# Shaping a minibinder against a Bacillus HNH endonuclease

The target is an HNH endonuclease from Bacillus.

Target sequence: MDQETEDAFLNLQLKKKEQWYCDFCGEIIESDKEGMFQWDSDLDLKAINFRIVHHKTVKQCHPKNNERHLSDGHLHWYTGSEGLSDLLTFKHKYKLDLLEFDEIIRRLHVDYYEEARKYFAISRNNGDEHDVYEIGDYSQAALKSIIRKYGKKVW

Starting binder sequence: NERQRRLLRLGLVRFEHYSGQFQRSAAVFLAAGGTDPALEAEALEDAESLIDAVPDFIRRWRAAA

The two are predicted to dock like this:
Amino acid sequence: MDQETEDAFLNLQLKKKEQWYCDFCGEIIESDKEGMFQWDSDLDLKAINFRIVHHKTVKQCHPKNNERHLSDGHLHWYTGSEGLSDLLTFKHKYKLDLLEFDEIIRRLHVDYYEEARKYFAISRNNGDEHDVYEIGDYSQAALKSIIRKYGKKVW
Amino acid sequence: NERQRRLLRLGLVRFEHYSGQFQRSAAVFLAAGGTDPALEAEALEDAESLIDAVPDFIRRWRAAA
């Protein structure tokens, strides 16, 4: 089965690696030119609270509470092959939580991840044996299985 | 004081980050012929972000006295 036919059966809400959910408002970021990659820095130079939000020219999706130092970059710089290279450099350049940062890498660079992650909590709550956290269980088959099981069904 | 020293180190990291972003977007704009309005807008936005980091740093530095 080719990927186009399989994707039609999955009833995806997002164009893979072209659209993401905004971490501030929850609505879809329609392209990587309409988003920002954001993080905060603390006084120990640790980068924390990584997030993907709408670009300010689209929506005002940034926090107003400023106890921490907001930093950001255009989302389109962190997509594609050059963007993956930049994220891997970022990973080694800054003090950060690897689990939190790897989540951003998965959201931007692993097909189906952004769609599937919406269902991780309910899948875990239902006791599914193949937890996506277990032994790199972010395989394409595992992500598609979650989407197939929990994705919105047309009546 | 120690908070001010930490703020200075963080400010230098943030200035380096935004300076790099401006340099990259400006280079892309010029390499594309220096006339594309979307690339110009992005370079100007990055320049603005670099400039805006300075008053933010000064405000926080003074507040940490």

Every structure here is a prediction, and every verdict on binding is computed from those structures rather than measured.

## Around the target's Asp72

What happens if the starting binder takes R6L, R9W and Y18R together? By the model, it is far less likely to bind. Originally, binder Arg6 rests on target Leu43 and forms a salt bridge with Asp44, while binder Arg9 only grazes target Leu45. Binder Tyr18 hydrogen-bonds to both the backbone and side chain of target Asp72. The mutant cannot be placed reliably, so its contacts are unknown, and any of these first-helix mutations could be responsible.

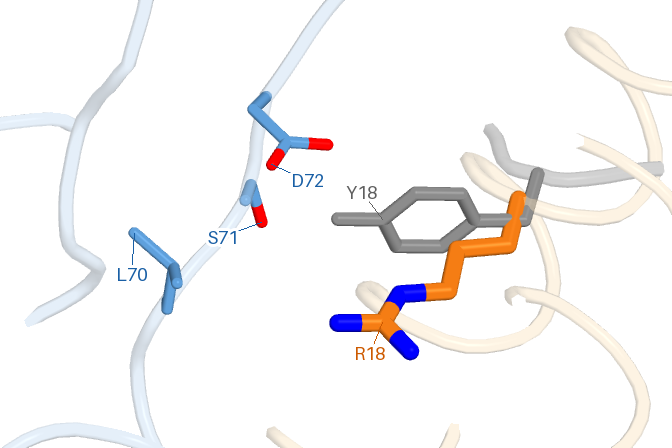
Y18R beside target Leu70, Ser71 and Asp72, with the old side chain in gray, the new one in orange and target residues in blue. Only one of the repeated predictions is pictured each time, with dashes for its possible hydrogen bonds; the discussion ignores those that don't recur across predictions.

How does the starting design respond to Y18F, D46F and D56E? This step is predicted to be strongly deleterious, and again no dependable arrangement emerges. Phenylalanine lacks both the hydroxyl that binder Tyr18 offers target Asp72 and the carboxylate that binder Asp46, on the second helix, offers target His74. Binder Asp56 hardly reaches target His69, so the two phenylalanines seem the likelier causes.

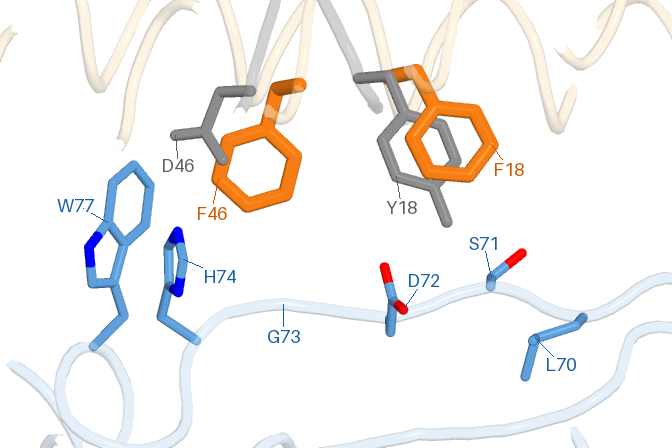
D46F and Y18F with the target stretch from Leu70 to His74, and Trp77.

What if Y18F is paired with R24N instead? The model finds this binder less likely to bind than the start. Its Phe18 makes no hydrogen bonds to target Asp72 and only brushes that strand. Its Asn24 still lies against target Trp77 but loses arginine's salt bridge to target Asp86, and its Glu42 stops packing against target His76. Either lost polar interaction could matter, and the starting design stays.

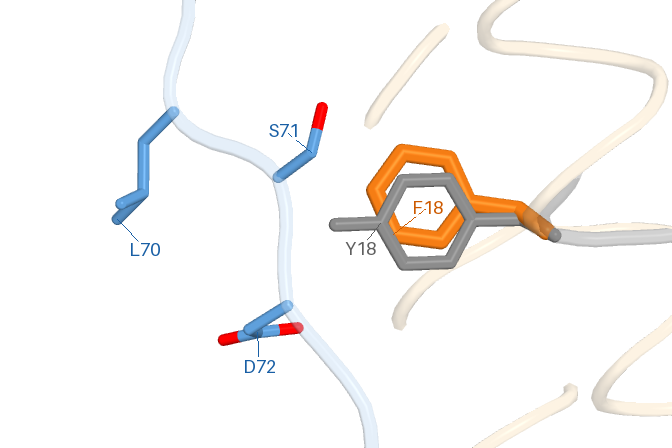
Y18F next to target Leu70, Ser71 and Asp72.

## Along the first helix, from target Leu45 to Trp77

What does V13Q do on its own? It is predicted to be beneficial, and gives the best design so far. Binder Val13 sits against target Leu45, whereas Gln13 lies against target Tyr94. The longer side chain, with its polar tip, may suit the tyrosine better. Glutamine also generally fits a helix better than branched valine does.

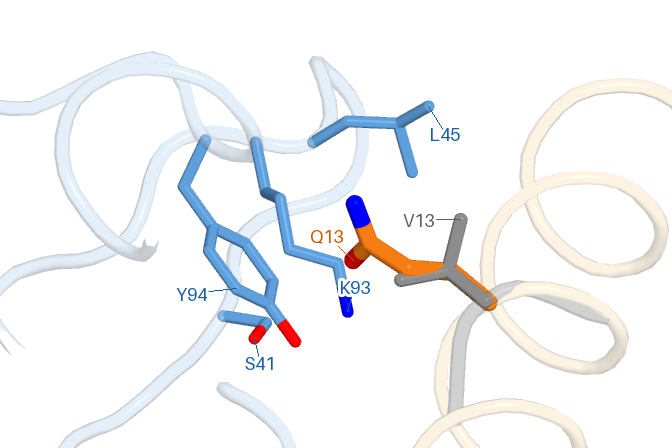
V13Q among target Ser41, Leu45, Lys93 and Tyr94.

With Gln13 carried forward, what comes of Q21M, D46L and R60S? Binding becomes less likely, by the model. Binder Met21 keeps glutamine's contact with target Trp77 but not its hydrogen bond to the Asp72 backbone. Binder Leu46 touches target His74 without aspartate's hydrogen bond. Binder Ser60 scarcely reaches target His69, whereas arginine bonds to that residue and the Asn66 backbone. New hydrogen bonds from binder Glu42 and Glu45 apparently do not compensate.

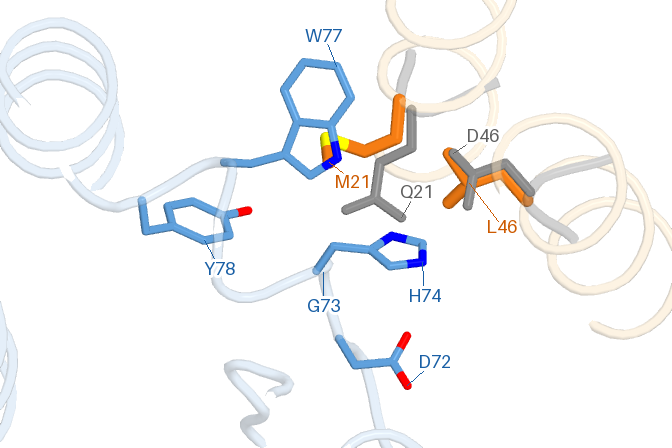
Q21M and D46L near target Asp72, His74, Trp77 and Tyr78.

How do L10W and R24V fare? They are predicted to be highly deleterious, leaving the binder without a reliable placement. Binder Leu10 normally nestles against target Leu45 and His69, where tryptophan may be too bulky. Valine at binder position 24 cannot reproduce the salt bridge to target Asp86. This step does not separate the two explanations.

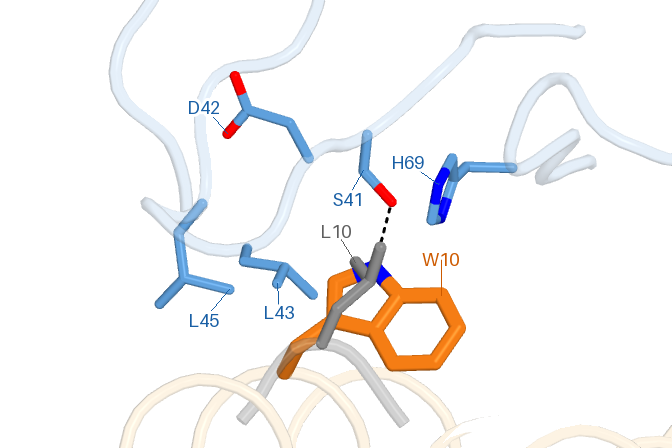
L10W amid target Ser41, Leu43, Leu45 and His69.

What follows from L7I, Q13V and R14Q? The design is less likely to bind, by the model. Binder Ile7 has only a faint version of leucine's contact with target Leu43, while Val13 meets target Leu45 and Tyr94. Binder Gln14 keeps the hydrogen bond to target Ser71 but loses arginine's hold on His69 and the Leu70 backbone. Farther along, binder Gln21 and Ser25 lose contacts too. Undoing the favorable V13Q probably contributes, as may the shorter reach at position 14.

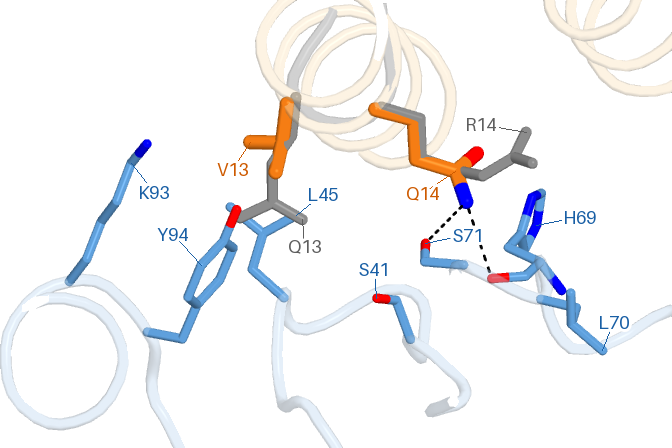
R14Q and Q13V with target Leu45, His69, Leu70, Ser71 and Tyr94.

And what of R14E, Y18H and A38D? The prediction is that they are deleterious. Binder Glu14 and His18 merely skim the target around Leu70, without the hydrogen bonds that arginine and tyrosine make from Leu70 to Asp72. Binder position 38 has no lasting target contact either way. Glutamate cannot donate hydrogen bonds as arginine does, and histidine is shorter than tyrosine, which suggests that this stretch prefers long donors.

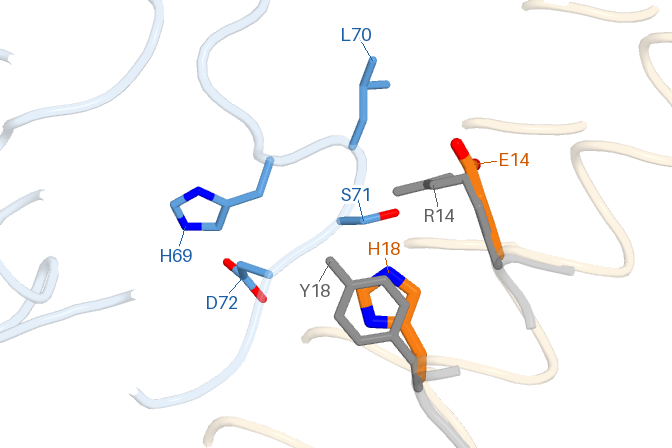
R14E and Y18H along target His69, Leu70, Ser71 and Asp72.

Where do H17R, R24Q and D46E lead? To a design that the model finds far less likely to bind and cannot position with confidence. Before the change, binder His17 leans on target Trp39 and hydrogen-bonds to the Asp72 backbone, a fit that long, flexible arginine may not match. Binder Gln24 lacks the charge to pair with target Asp86, and Glu46 might overshoot target His74. The best design so far still carries only V13Q.

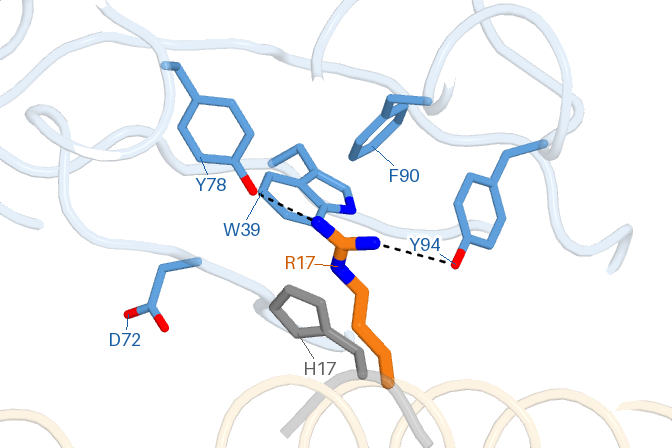
H17R surrounded by target Trp39, Asp72, Tyr78, Phe90 and Tyr94.

## The target loops at His55 and His69

What is the effect of two tyrosines on the second helix, E45Y and R60Y? The binder is more likely to bind, by the model, and both are carried forward. Binder Glu45 hydrogen-bonds to target His55 and forms a salt bridge with Lys56; the tyrosine instead spreads across target Met36, His55, Lys56, Thr57 and His74. Binder Tyr60 gives up arginine's hydrogen bonds and rests against target Glu67 and His69. Broad contact from aromatic rings plausibly outweighs the lost polar bonds, though the two mutations arrive together.

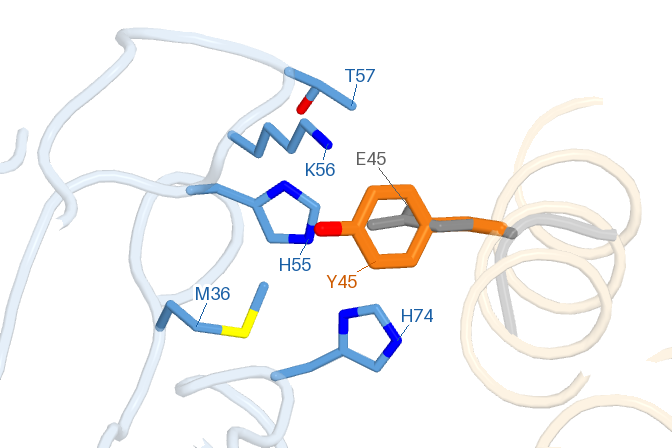
E45Y facing target Met36, His55, Lys56, Thr57 and His74.

What if Y18F accompanies the reversals Y45E and Y60R? The combination is predicted to be deleterious. Binder Glu45 trades the broad patch for a hydrogen bond to target His55, and binder Phe18 touches target Ser71 instead of bonding to Asp72. Binder Arg60 hydrogen-bonds to the target backbone from Asn66 to Arg68, yet the design still falls behind. Hydrogen bonds gained in one place need not repay losses elsewhere.

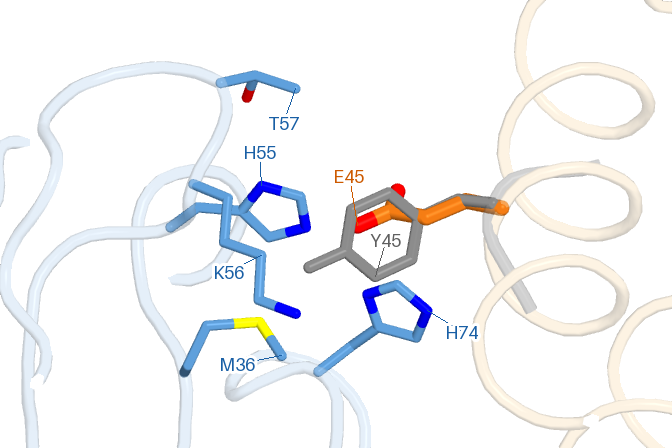
Y45E facing target Met36, His55, Lys56, Thr57 and His74.

## The central strands and the periphery

How does the best design so far take R3L, H17Y and D46L? It becomes much less likely to bind, by the model. Binder Leu3 nearly loses arginine's contact with target Leu43. Binder Tyr17 preserves histidine's contacts and adds a hydrogen bond to target Tyr78, while Leu46 stays against target His74 without bonding to it. Binder Gln21 also switches its hydrogen bond from target Asp72 to Tyr78. The lost His74 bond is a suspect, but these mixed changes do not readily explain so large a drop.

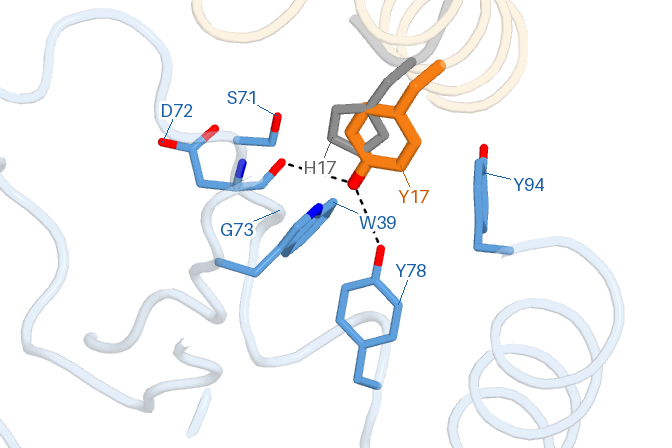
H17Y among target Trp39, Asp72, Tyr78 and Tyr94.

What about A31E, P55R and W61Y? They are predicted to be beneficial, and all three join the best design so far. None of these binder positions touches the target consistently, before or after. Binder Arg14 regains a hydrogen bond to target Ser71 seen in earlier designs, but the contacts offer no direct explanation. An effect on the binder's own shape is possible.

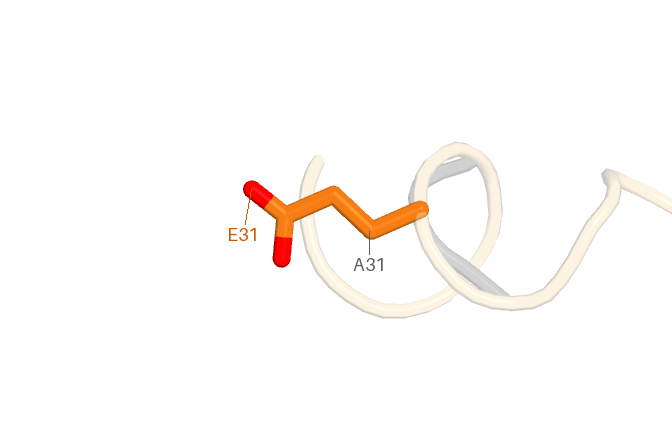
A31E on the binder, with no target residue near enough to draw.

What do L10A and Y60R do to this new design? They make it less likely to bind, by the model. Binder Ala10 touches target Leu43 but gives up leucine's contacts with Leu45 and His69, perhaps leaving a gap. Binder Arg60 keeps tyrosine's contact with target His69 and adds hydrogen bonds to that loop. Taken with the earlier tryptophan, this hints that position 10 suits a medium-sized side chain, although neither replacement is tested alone.

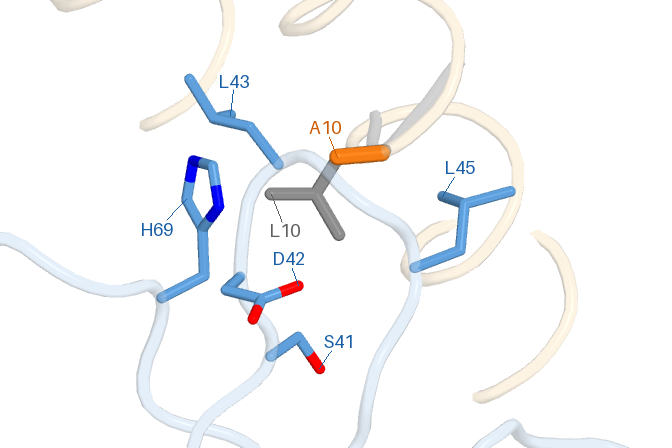
L10A amid target Ser41, Leu43, Leu45 and His69.

## Around target His74, Trp77 and Tyr94

What does the single mutation D46P bring? It is predicted to be severely deleterious. Binder Asp46 both touches and hydrogen-bonds to target His74, whereas proline contacts target Trp77 instead. Contacts shift at binder Gln21, Arg24, Glu42 and Tyr45 as well. Here the mutation responsible is certain, but the reason is not: proline removes the hydrogen bond and may also distort the second helix.

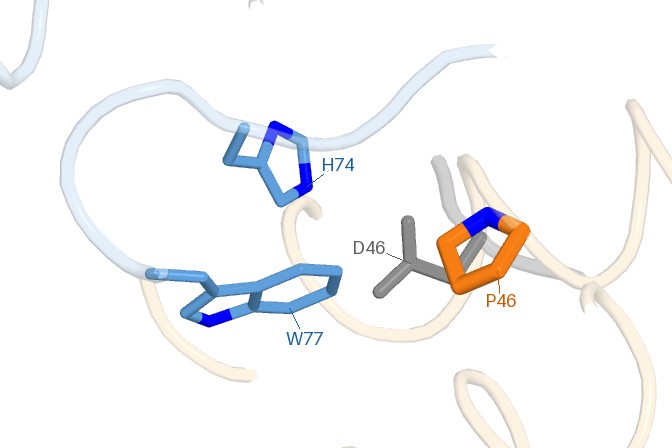
D46P beside target His74 and Trp77.

How do Q13W and R24V play out? By the model, binding is far less likely. Binder Trp13 keeps glutamine's contact with target Tyr94 and adds Leu45. Binder Val24 still meets target Trp77, but the salt bridge to Asp86 is gone. Elsewhere, binder Arg14 loses its bond to target Ser71, and Tyr45 slips off target His55 and Thr57. The missing charge fits the other Arg24 replacements, though tryptophan's bulk could also contribute.

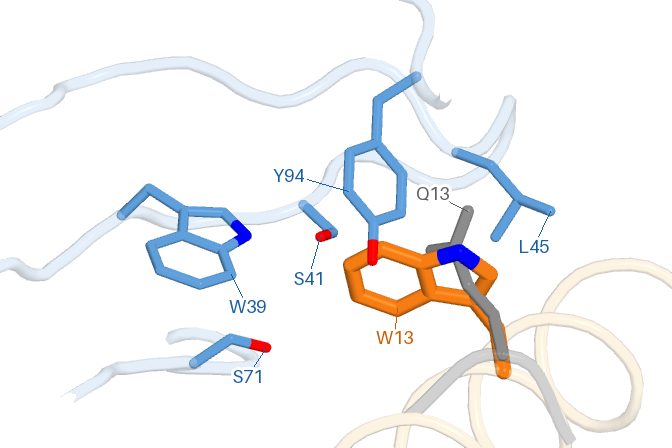
Q13W near target Trp39, Ser41, Leu45, Ser71 and Tyr94.

What if an aspartate is added on one helix and removed from the other, through S25D and D46A? This step is predicted to be strongly deleterious. Binder Asp25 retains serine's contact with target Trp77 and adds hydrogen bonds to it and to His74. Binder Ala46 loses steady contact with the target, and binder Gln21 leaves Trp77. Even with a new salt bridge from binder Glu16 to target Lys93, reaching His74 from position 25 seems no substitute for Asp46.

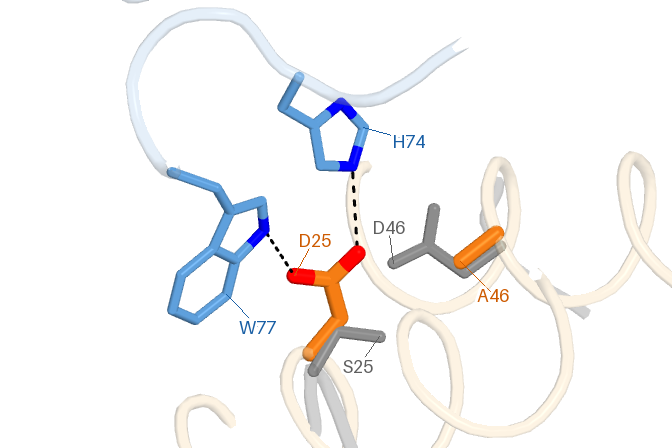
S25D and D46A around target His74 and Trp77.

## The whole interface

The best design overall carries V13Q, A31E, E45Y, P55R, R60Y and W61Y. By the model, it is far more likely to bind than the starting design.

Final binder sequence: NERQRRLLRLGLQRFEHYSGQFQRSAAVFLEAGGTDPALEAEALYDAESLIDAVRDFIRYYRAAA

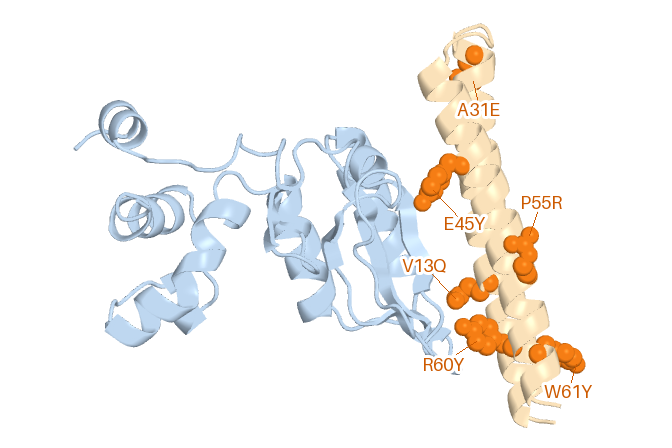
The final complex, with the target in pale blue, the binder in pale orange and side chains that differ from the start as orange spheres.

So what does this target want from a binder? At the center, the predictions favor hydrogen-bond donors of suitable reach: binder Arg14, His17, Tyr18 and Gln21 along target Leu70 to Asp72. They also favor binder Arg24, positively charged opposite target Asp86, and the short, acidic Asp46 opposite target His74. Every step that replaces one of these is predicted to be deleterious, although only D46P is tested alone.

Around that polar center, the predictions favor well-fitted packing: binder Leu7 against target Leu43, Leu10 against target Leu45 and His69, and Gln13 against target Tyr94. Binder tyrosines 45 and 60 are favored as a pair on the target's His55 and His69 loops. Binder Glu31, Arg55 and Tyr61 help as a group, for reasons the contacts leave open.

The predictions argue against proline at binder position 46, a much larger or smaller residue at position 10, and loss of the charge at position 24. They also discourage exchanging the central hydrogen-bonding side chains for purely hydrophobic ones, even when the replacement still touches the target.